# Shaping a minibinder against LSm3

A phenylalanine projects from a strand of the U6 snRNA-associated Sm-like protein LSm3, offering its aromatic ring to a partner. The surface around it was the target for a 66-residue helical minibinder. Every structure and binding outcome described here came from computation rather than experiment.

Target sequence: MTEEKEAAPIVLGTTVEEPLDLIRLSLDERVYVKMRNDREIRGRLHAFDQHLNMVLAQAEETVTRVEMDEESFEQVYRQTKRNIPMVFVRGDCVILVSPPMRT

Starting binder: PNPEEIERAELERKLLKFMVKGAKKAGSSDEEIIDYLLVGGDEEELKNPSPPDKLALEMAKEFIAQ

In silico complex, binder last:
Amino acid sequence: MTEEKEAAPIVLGTTVEEPLDLIRLSLDERVYVKMRNDREIRGRLHAFDQHLNMVLAQAEETVTRVEMDEESFEQVYRQTKRNIPMVFVRGDCVILVSPPMRT
Amino acid sequence: PNPEEIERAELERKLLKFMVKGAKKAGSSDEEIIDYLLVGGDEEELKNPSPPDKLALEMAKEFIAQ
Repeated sequence: MTEEKEAAPIVLGTTVEEPLDLIRLSLDERVYVKMRNDREIRGRLHAFDQHLNMVLAQAEETVTRVEMDEESFEQVYRQTKRNIPMVFVRGDCVILVSPPMRT
Repeated sequence: PNPEEIERAELERKLLKFMVKGAKKAGSSDEEIIDYLLVGGDEEELKNPSPPDKLALEMAKEFIAQ
């Protein structure tokens, strides 16, 4: 009797294709979402649809900027993080969804 | 609009409704909820959203008012 528990996750849409099956298995678990504009979101997958529109709960947004240090000409990465209790992610902004790693 | 766009908007609308309800439960203000809609967008992007983002914003404002 494993975890696969009763927390009623929400899946919207009609047909589940093979890639969406993997996302469905990640419902109510923390996922990593890579988005456009160097944005990353980690949060609990509360709901999604077949277009990868998603609602994440207890999310952490990380925005990465790349700047050039004028003195050394080295690239410097700058990250801004914030916590978002509930976030809507538009599917057309999603590059990658990584389900939780299991060992 | 064609049938595929209508279906997509309907699904998006349902998800936006869930998001707004959850954010209100978490104690987020109306302004915070709007900020969360354009995921990491700064305030400049919220002022001049693209047409698809405008539609999402309008739908979310409707749910916020409810």

In the starting model, binder helix 1 laid Glu12, Leu15, Leu16 and Met19 against that ring, target Phe88. Binder Tyr36 and Val39 covered neighboring nonpolar residues, while acidic side chains paired with target Arg82 and Arg90. Each variant added one substitution to the current lead, initially the starting binder. All substitutions refer to binder positions.

## Variant 1: G22P

The predicted interface for G22P was far worse than that of the current lead. Binder Gly22, in helix 1, had only grazed target Met86, but with proline there the binder could not be placed reliably. Proline lacks the backbone amide hydrogen that a helix uses for hydrogen bonding, so it probably distorted this one.

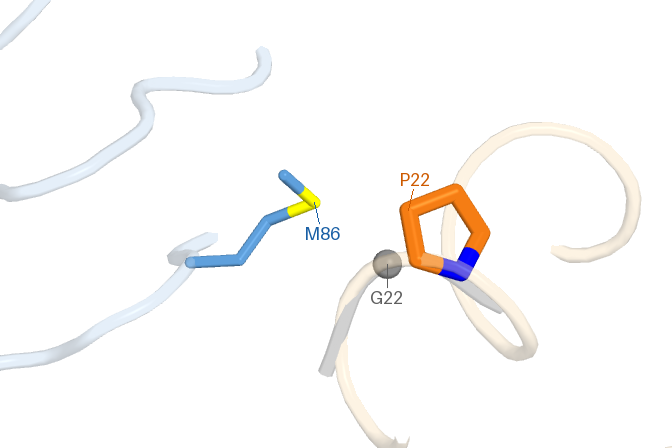
G22P beside target Met86, with the old residue in gray, the new one in orange and the target in blue. In every panel, a dashed line is a polar contact in that particular model; the description keeps to bonds found in a majority of the models.

## Variant 2: L15P

Next came L15P, which was expected to weaken binding severely. From helix 1, binder Leu15 had nestled against target Ala47, Phe48, Asp49, Asn53, Val55 and Phe88. The variant yielded no dependable binding arrangement. Proline plausibly both removed this broad packing and bent the helix that presented it.

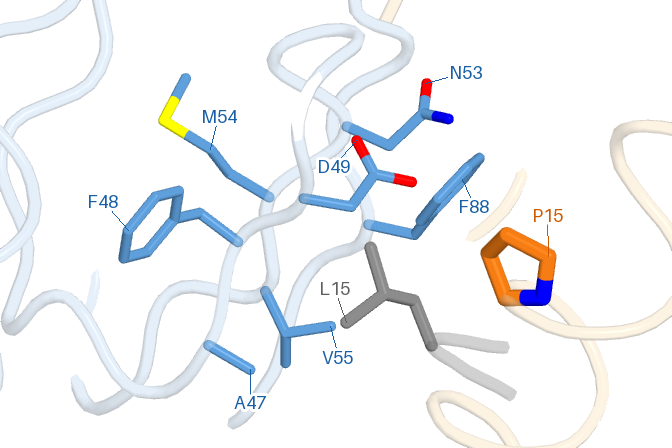
L15P among target Ala47, Phe48, Asp49, Asn53, Val55 and Phe88.

## Variant 3: F18Y

The takeaway for F18Y was that predicted binding held steady. Binder Phe18, in helix 1, had rested on target Ala47, whereas tyrosine kept no consistent contact. Losing that packing at no evident cost suggested that the ring contributed little. The substitution was not kept.

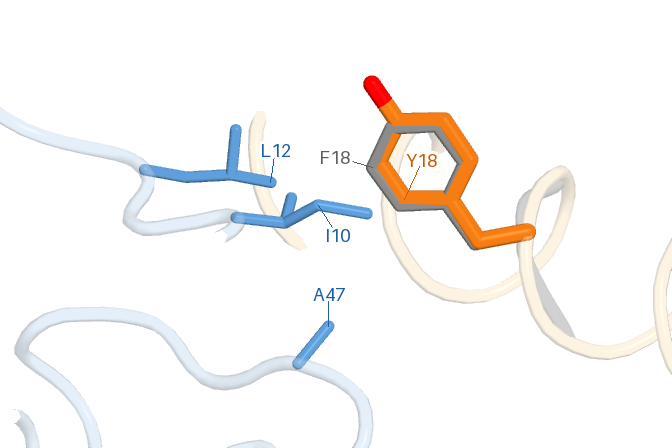
F18Y with target Ile10, Leu12 and Ala47.

## Variant 4: S28V

With S28V engineered into it, the binder was modelled as a looser partner. Its loop residue Ser28 had brushed target Pro85, and valine packed more fully there. The added contact did not explain the decline, though a branched, nonpolar residue may have suited the loop less well than a small, polar one.

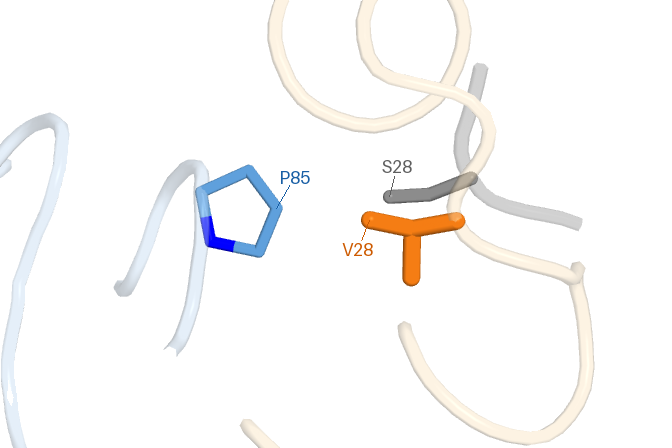
S28V beside target Pro85.

## Variant 5: Y36F

For Y36F, the computed interface was about equal to that of the current lead, which stayed in place. Both rings packed against target Ile84 and Pro85 from helix 2, suggesting that the hydroxyl was dispensable. Elsewhere, binder Leu11 lost contact with target Gln50 without apparent penalty.

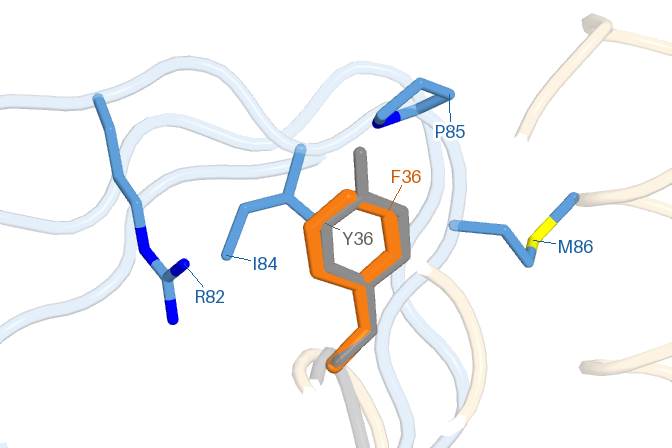
Y36F with target Arg82, Ile84, Pro85 and Met86.

## Variant 6: R8S

The next substitution, R8S, tended to leave predicted binding alone and was not carried forward. Binder Arg8, in helix 1, had leaned on target His51. Serine preserved that contact and added a hydrogen bond to it, while binder Leu11 slipped off target Gln50. A long, positive side chain therefore seemed unnecessary here.

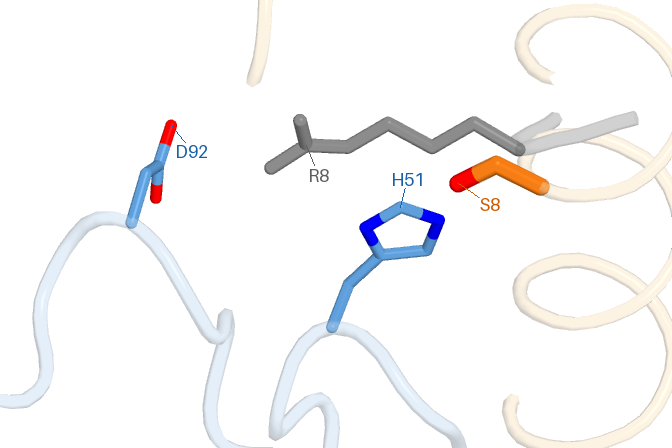
R8S with target His51 and Asp92.

## Variant 7: P52T

The verdict on P52T was that modelled binding stayed level, leaving the current lead unchanged. In helix 4, proline and threonine alike only skimmed target Arg90, consistent with a peripheral position. Binder Leu11 again lost its packing against target Gln50.

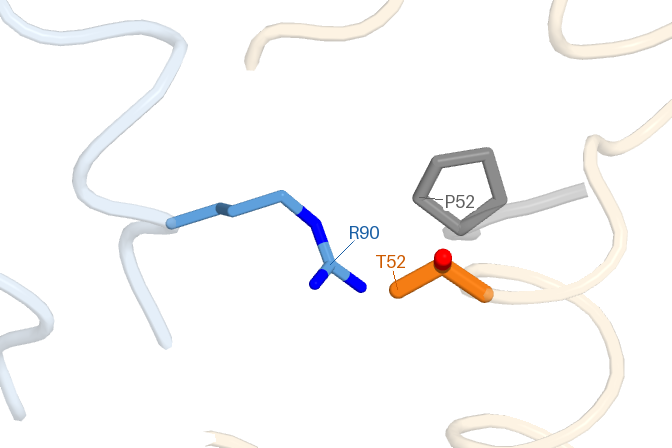
P52T beside target Arg90.

## Variant 8: G22V

Introducing G22V gave the target what was predicted to be a looser partner. Valine packed against target Met86, which glycine had hardly reached. However, binder Leu15 lost contact with target Asp49, and binder Asp35 lost its salt bridge to target Arg82. The added bulk may have propped helix 1 away from its preferred seat.

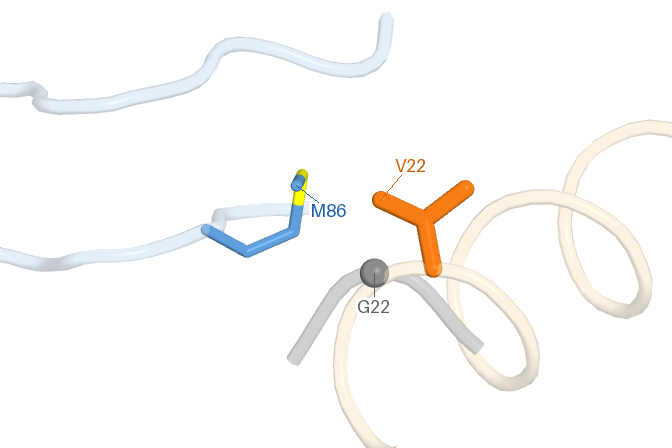
G22V beside target Met86.

## Variant 9: L16E

The modelled interface for L16E fell far below that of the current lead. Binder Leu16, in helix 1, had lain against target Phe88, and the glutamate variant found no reliable placement. A carboxylate is costly to withdraw from water, which probably made it a poor neighbor for the nonpolar ring.

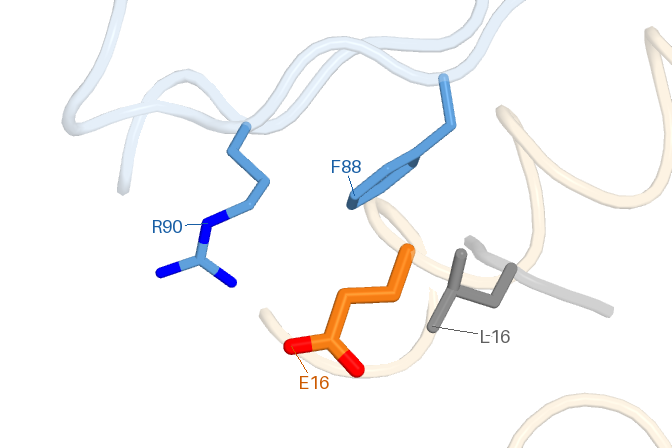
L16E laid onto the earlier design's pose, with target Phe88 and Arg90.

## Variant 10: F18I

Then came F18I, which was predicted to improve binding. Where phenylalanine had packed against target Ala47, isoleucine made only glancing contact with target His46 and Ala47. These contacts did not account for the gain, although a smaller aliphatic group may have fitted more easily than either aromatic ring. This variant became the current lead.

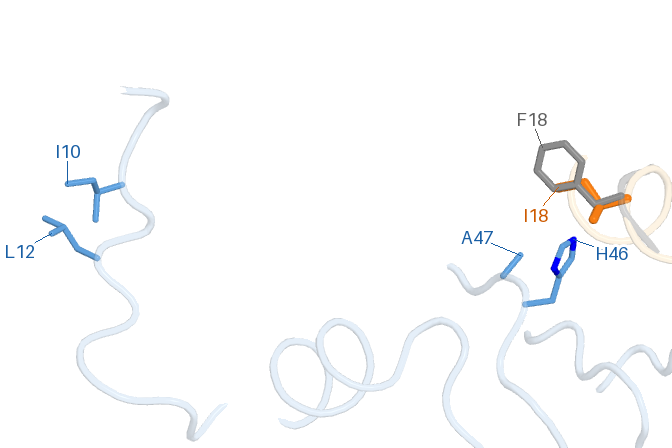
F18I with target Ile10, Leu12, His46 and Ala47.

## Variant 11: G22A

The takeaway for G22A was that computed binding deteriorated. Like valine, alanine turned glycine's faint touch on target Met86 into packing. Alanine ordinarily favors helices more than glycine does, so the result pointed to limited room, with even a methyl group perhaps hindering close approach.

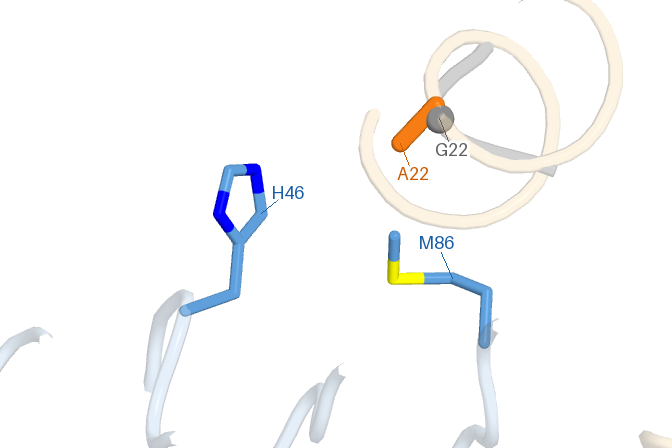
G22A with target His46 and Met86, the old binder laid onto the new pose.

## Variant 12: G41L

With G41L built in, the binder was expected to be a tighter partner. Its loop residue Gly41 had grazed target Arg82, whereas leucine lightly touched target Asn37 and Arg39.

Firmer contacts appeared nearby. Binder Tyr36 formed a backbone-to-backbone hydrogen bond with target Phe88, and the backbone of binder Gly40 bonded to target Asn37, although binder Glu7 lost its hydrogen bond to target Gln50. Replacing a flexible glycine may have settled the loop into a more complementary shape. G41L joined F18I in the current lead.

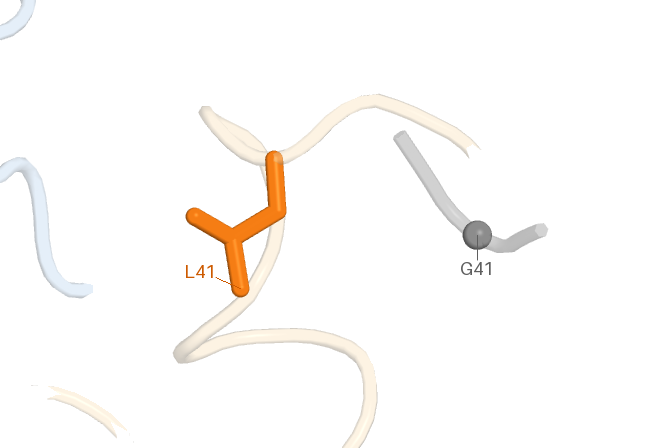
G41L, the old binder laid onto the new pose, with no target residue near enough to draw.

## Variant 13: L15N

For L15N, the predicted interface was worse than that of the current lead. Asparagine left the patch that leucine had covered, instead packing against and hydrogen bonding to target His51, and the binder shifted. Its Glu12 moved from target Phe88 to His51, and its Met19 reached target Ala47 and Phe48. Binder Arg8 and Leu11 lost their respective contacts with target His51 and Asp49. The new interactions apparently could not replace a nonpolar anchor.

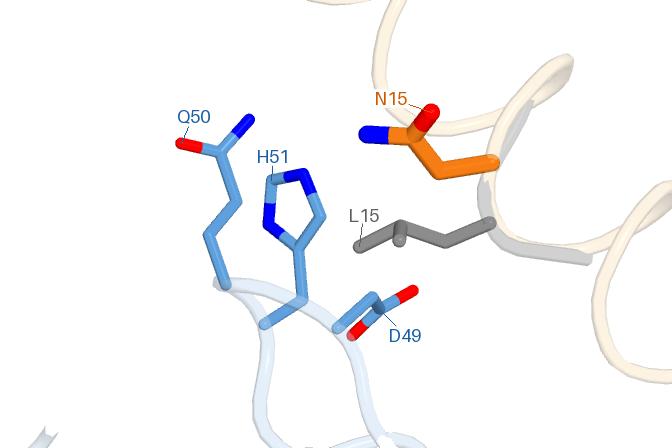
L15N with target Asp49, Gln50 and His51, the old binder laid onto the new pose.

## Variant 14: L15F

Next was L15F, which sharply worsened modelled binding. Phenylalanine retained all of leucine's partners and added target Met54. Yet binder Ala23 lost its packing against target Met86, and the backbone bond between binder Tyr36 and target Phe88 disappeared. The ring was probably too large to fit without disturbing the rest of the interface.

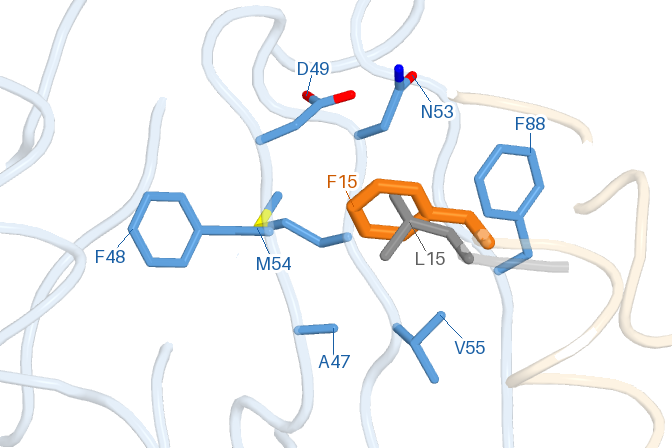
L15F among target Ala47, Phe48, Asp49, Asn53, Met54, Val55 and Phe88.

## Variant 15: Y36V

The verdict on Y36V was that predicted binding declined. Valine still touched target Ile84 but gave up tyrosine's packing against target Pro85 and its backbone bond to target Phe88. Binder Ala26 also parted from target Pro85. Since phenylalanine had been tolerated earlier, the reach of an aromatic ring seemed to matter here.

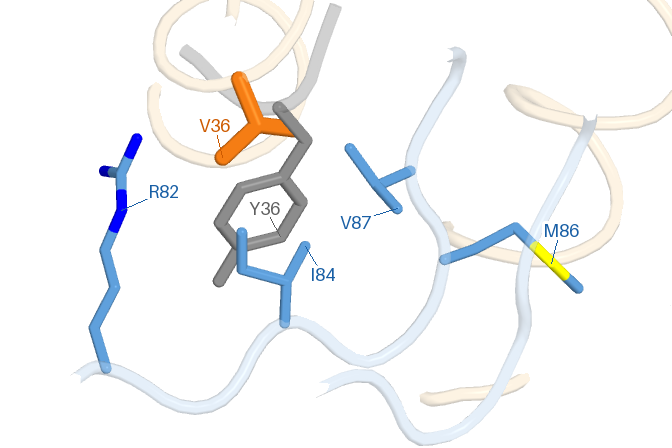
Y36V with target Arg82, Ile84, Met86 and Val87, the old binder laid onto the new pose.

## Variant 16: L37A

Engineering L37A into the binder made it a tighter partner in the predictions. Binder Leu37, in helix 2, had pressed against target Phe88, which alanine scarcely reached, and binder Ala23 lost contact with target Met86. These losses did not explain the improvement, though trimming the side chain may have relieved crowding around the ring. L37A was carried into the current lead alongside F18I and G41L.

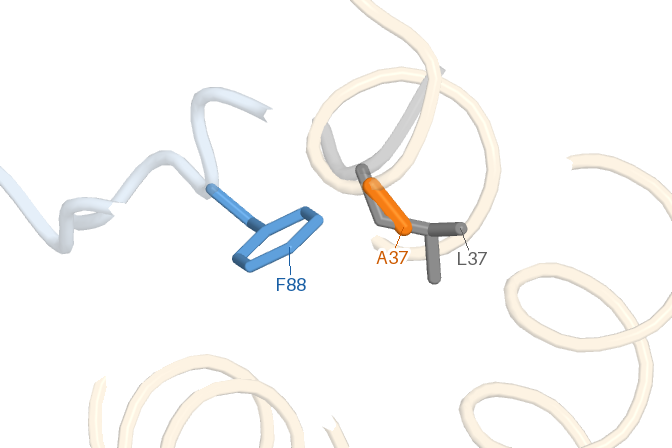
L37A beside target Phe88.

## Variant 17: D42P

The computed interface for D42P was much poorer than that of the current lead. Binder Asp42 had rested against target Asn37, whereas proline made no lasting contact. Proline restricts backbone rotation and may have prevented this loop from adopting its binding shape.

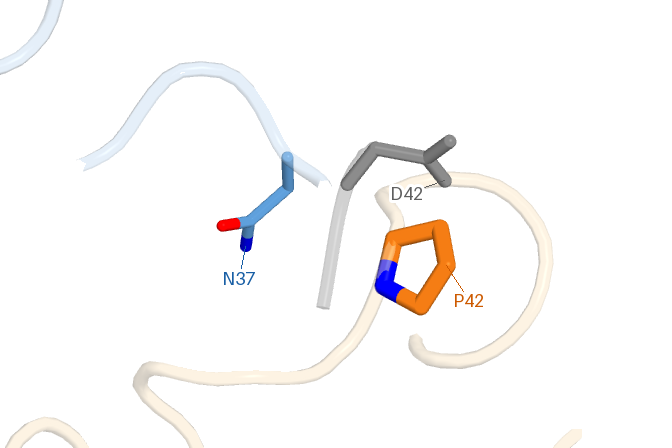
D42P beside target Asn37.

## Variant 18: A56T

Then came A56T, which was expected to leave binding much as it was. In helix 4, alanine had made no consistent target contact, while threonine reached target Phe88. Meanwhile, the salt bridge from binder Glu12 to target Arg90 gave way to simple packing. Gain and loss may have cancelled, and the substitution was set aside.

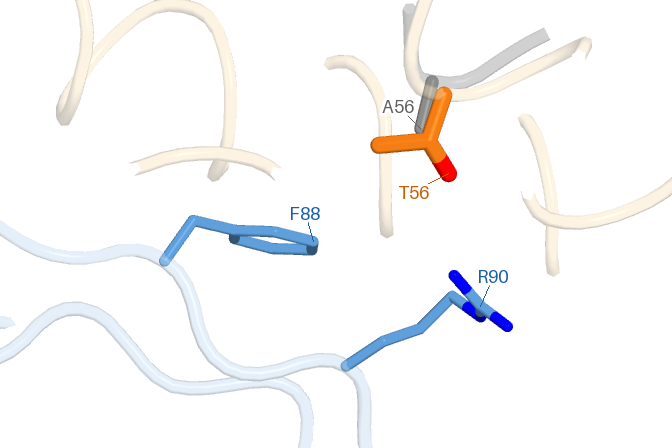
A56T with target Phe88 and Arg90.

## Variant 19: D42S

The takeaway for D42S was that modelled binding held steady, so the current lead stood. Serine only brushed target Asn37, against which aspartate had packed. Neither the charge nor that packing appeared essential, supporting the inference that proline had done its damage through the backbone.

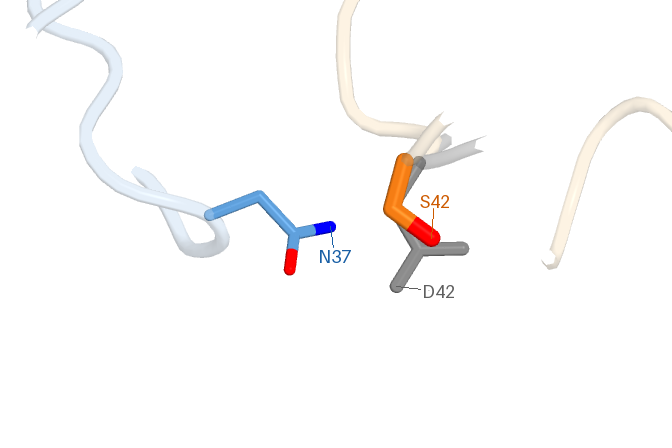
D42S beside target Asn37.

## The resulting design

The best design combined F18I, L37A and G41L. Its interface was modelled with confidence, and its predicted binding was far better than that of the starting binder.

Final binder: PNPEEIERAELERKLLKIMVKGAKKAGSSDEEIIDYALVGLDEEELKNPSPPDKLALEMAKEFIAQ

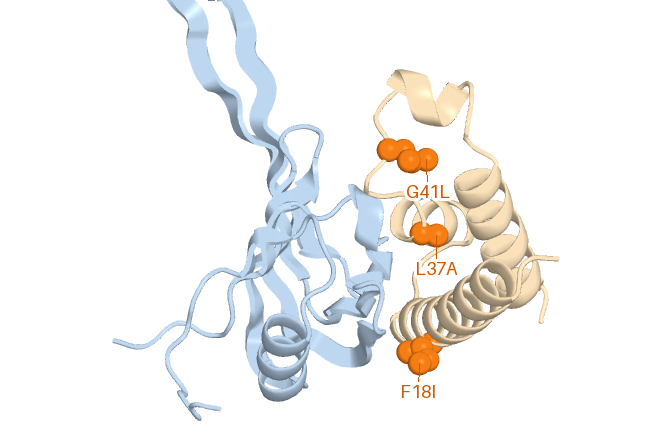
The final complex, with the target in pale blue, the binder in pale orange and side chains that differ from the start as orange spheres.

## What LSm3 wants from a binder

The predictions favored a closely fitted nonpolar core around target Val55 and Phe88. At binder position 15, leucine outperformed a larger ring, a polar amide and proline, and at position 16 it far outperformed glutamate. Binder position 36 preferred an aromatic ring over target Ile84 and Pro85. Binder Met19 and Val39 extended the nonpolar surface, while Glu12, Asp35 and Glu45 formed salt bridges with target Arg90, Arg82 and Arg36, respectively, though these positions were never varied.

Around that core, the models favored modest bulk on the binder: glycine at 22, alanine at 37 and isoleucine rather than a ring at 18. In the loop they favored leucine at 41, which came with backbone hydrogen bonds to target Asn37 and Phe88. Binder positions 8, 42, 52 and 56 tolerated small polar residues.

The predictions argued against proline at binder positions 15, 22 and 42, valine at 28 and 36, and added bulk at 15 or 22. A new side-chain contact alone was a poor guide to predicted binding, which appeared to depend more on how the whole binder sat against the target.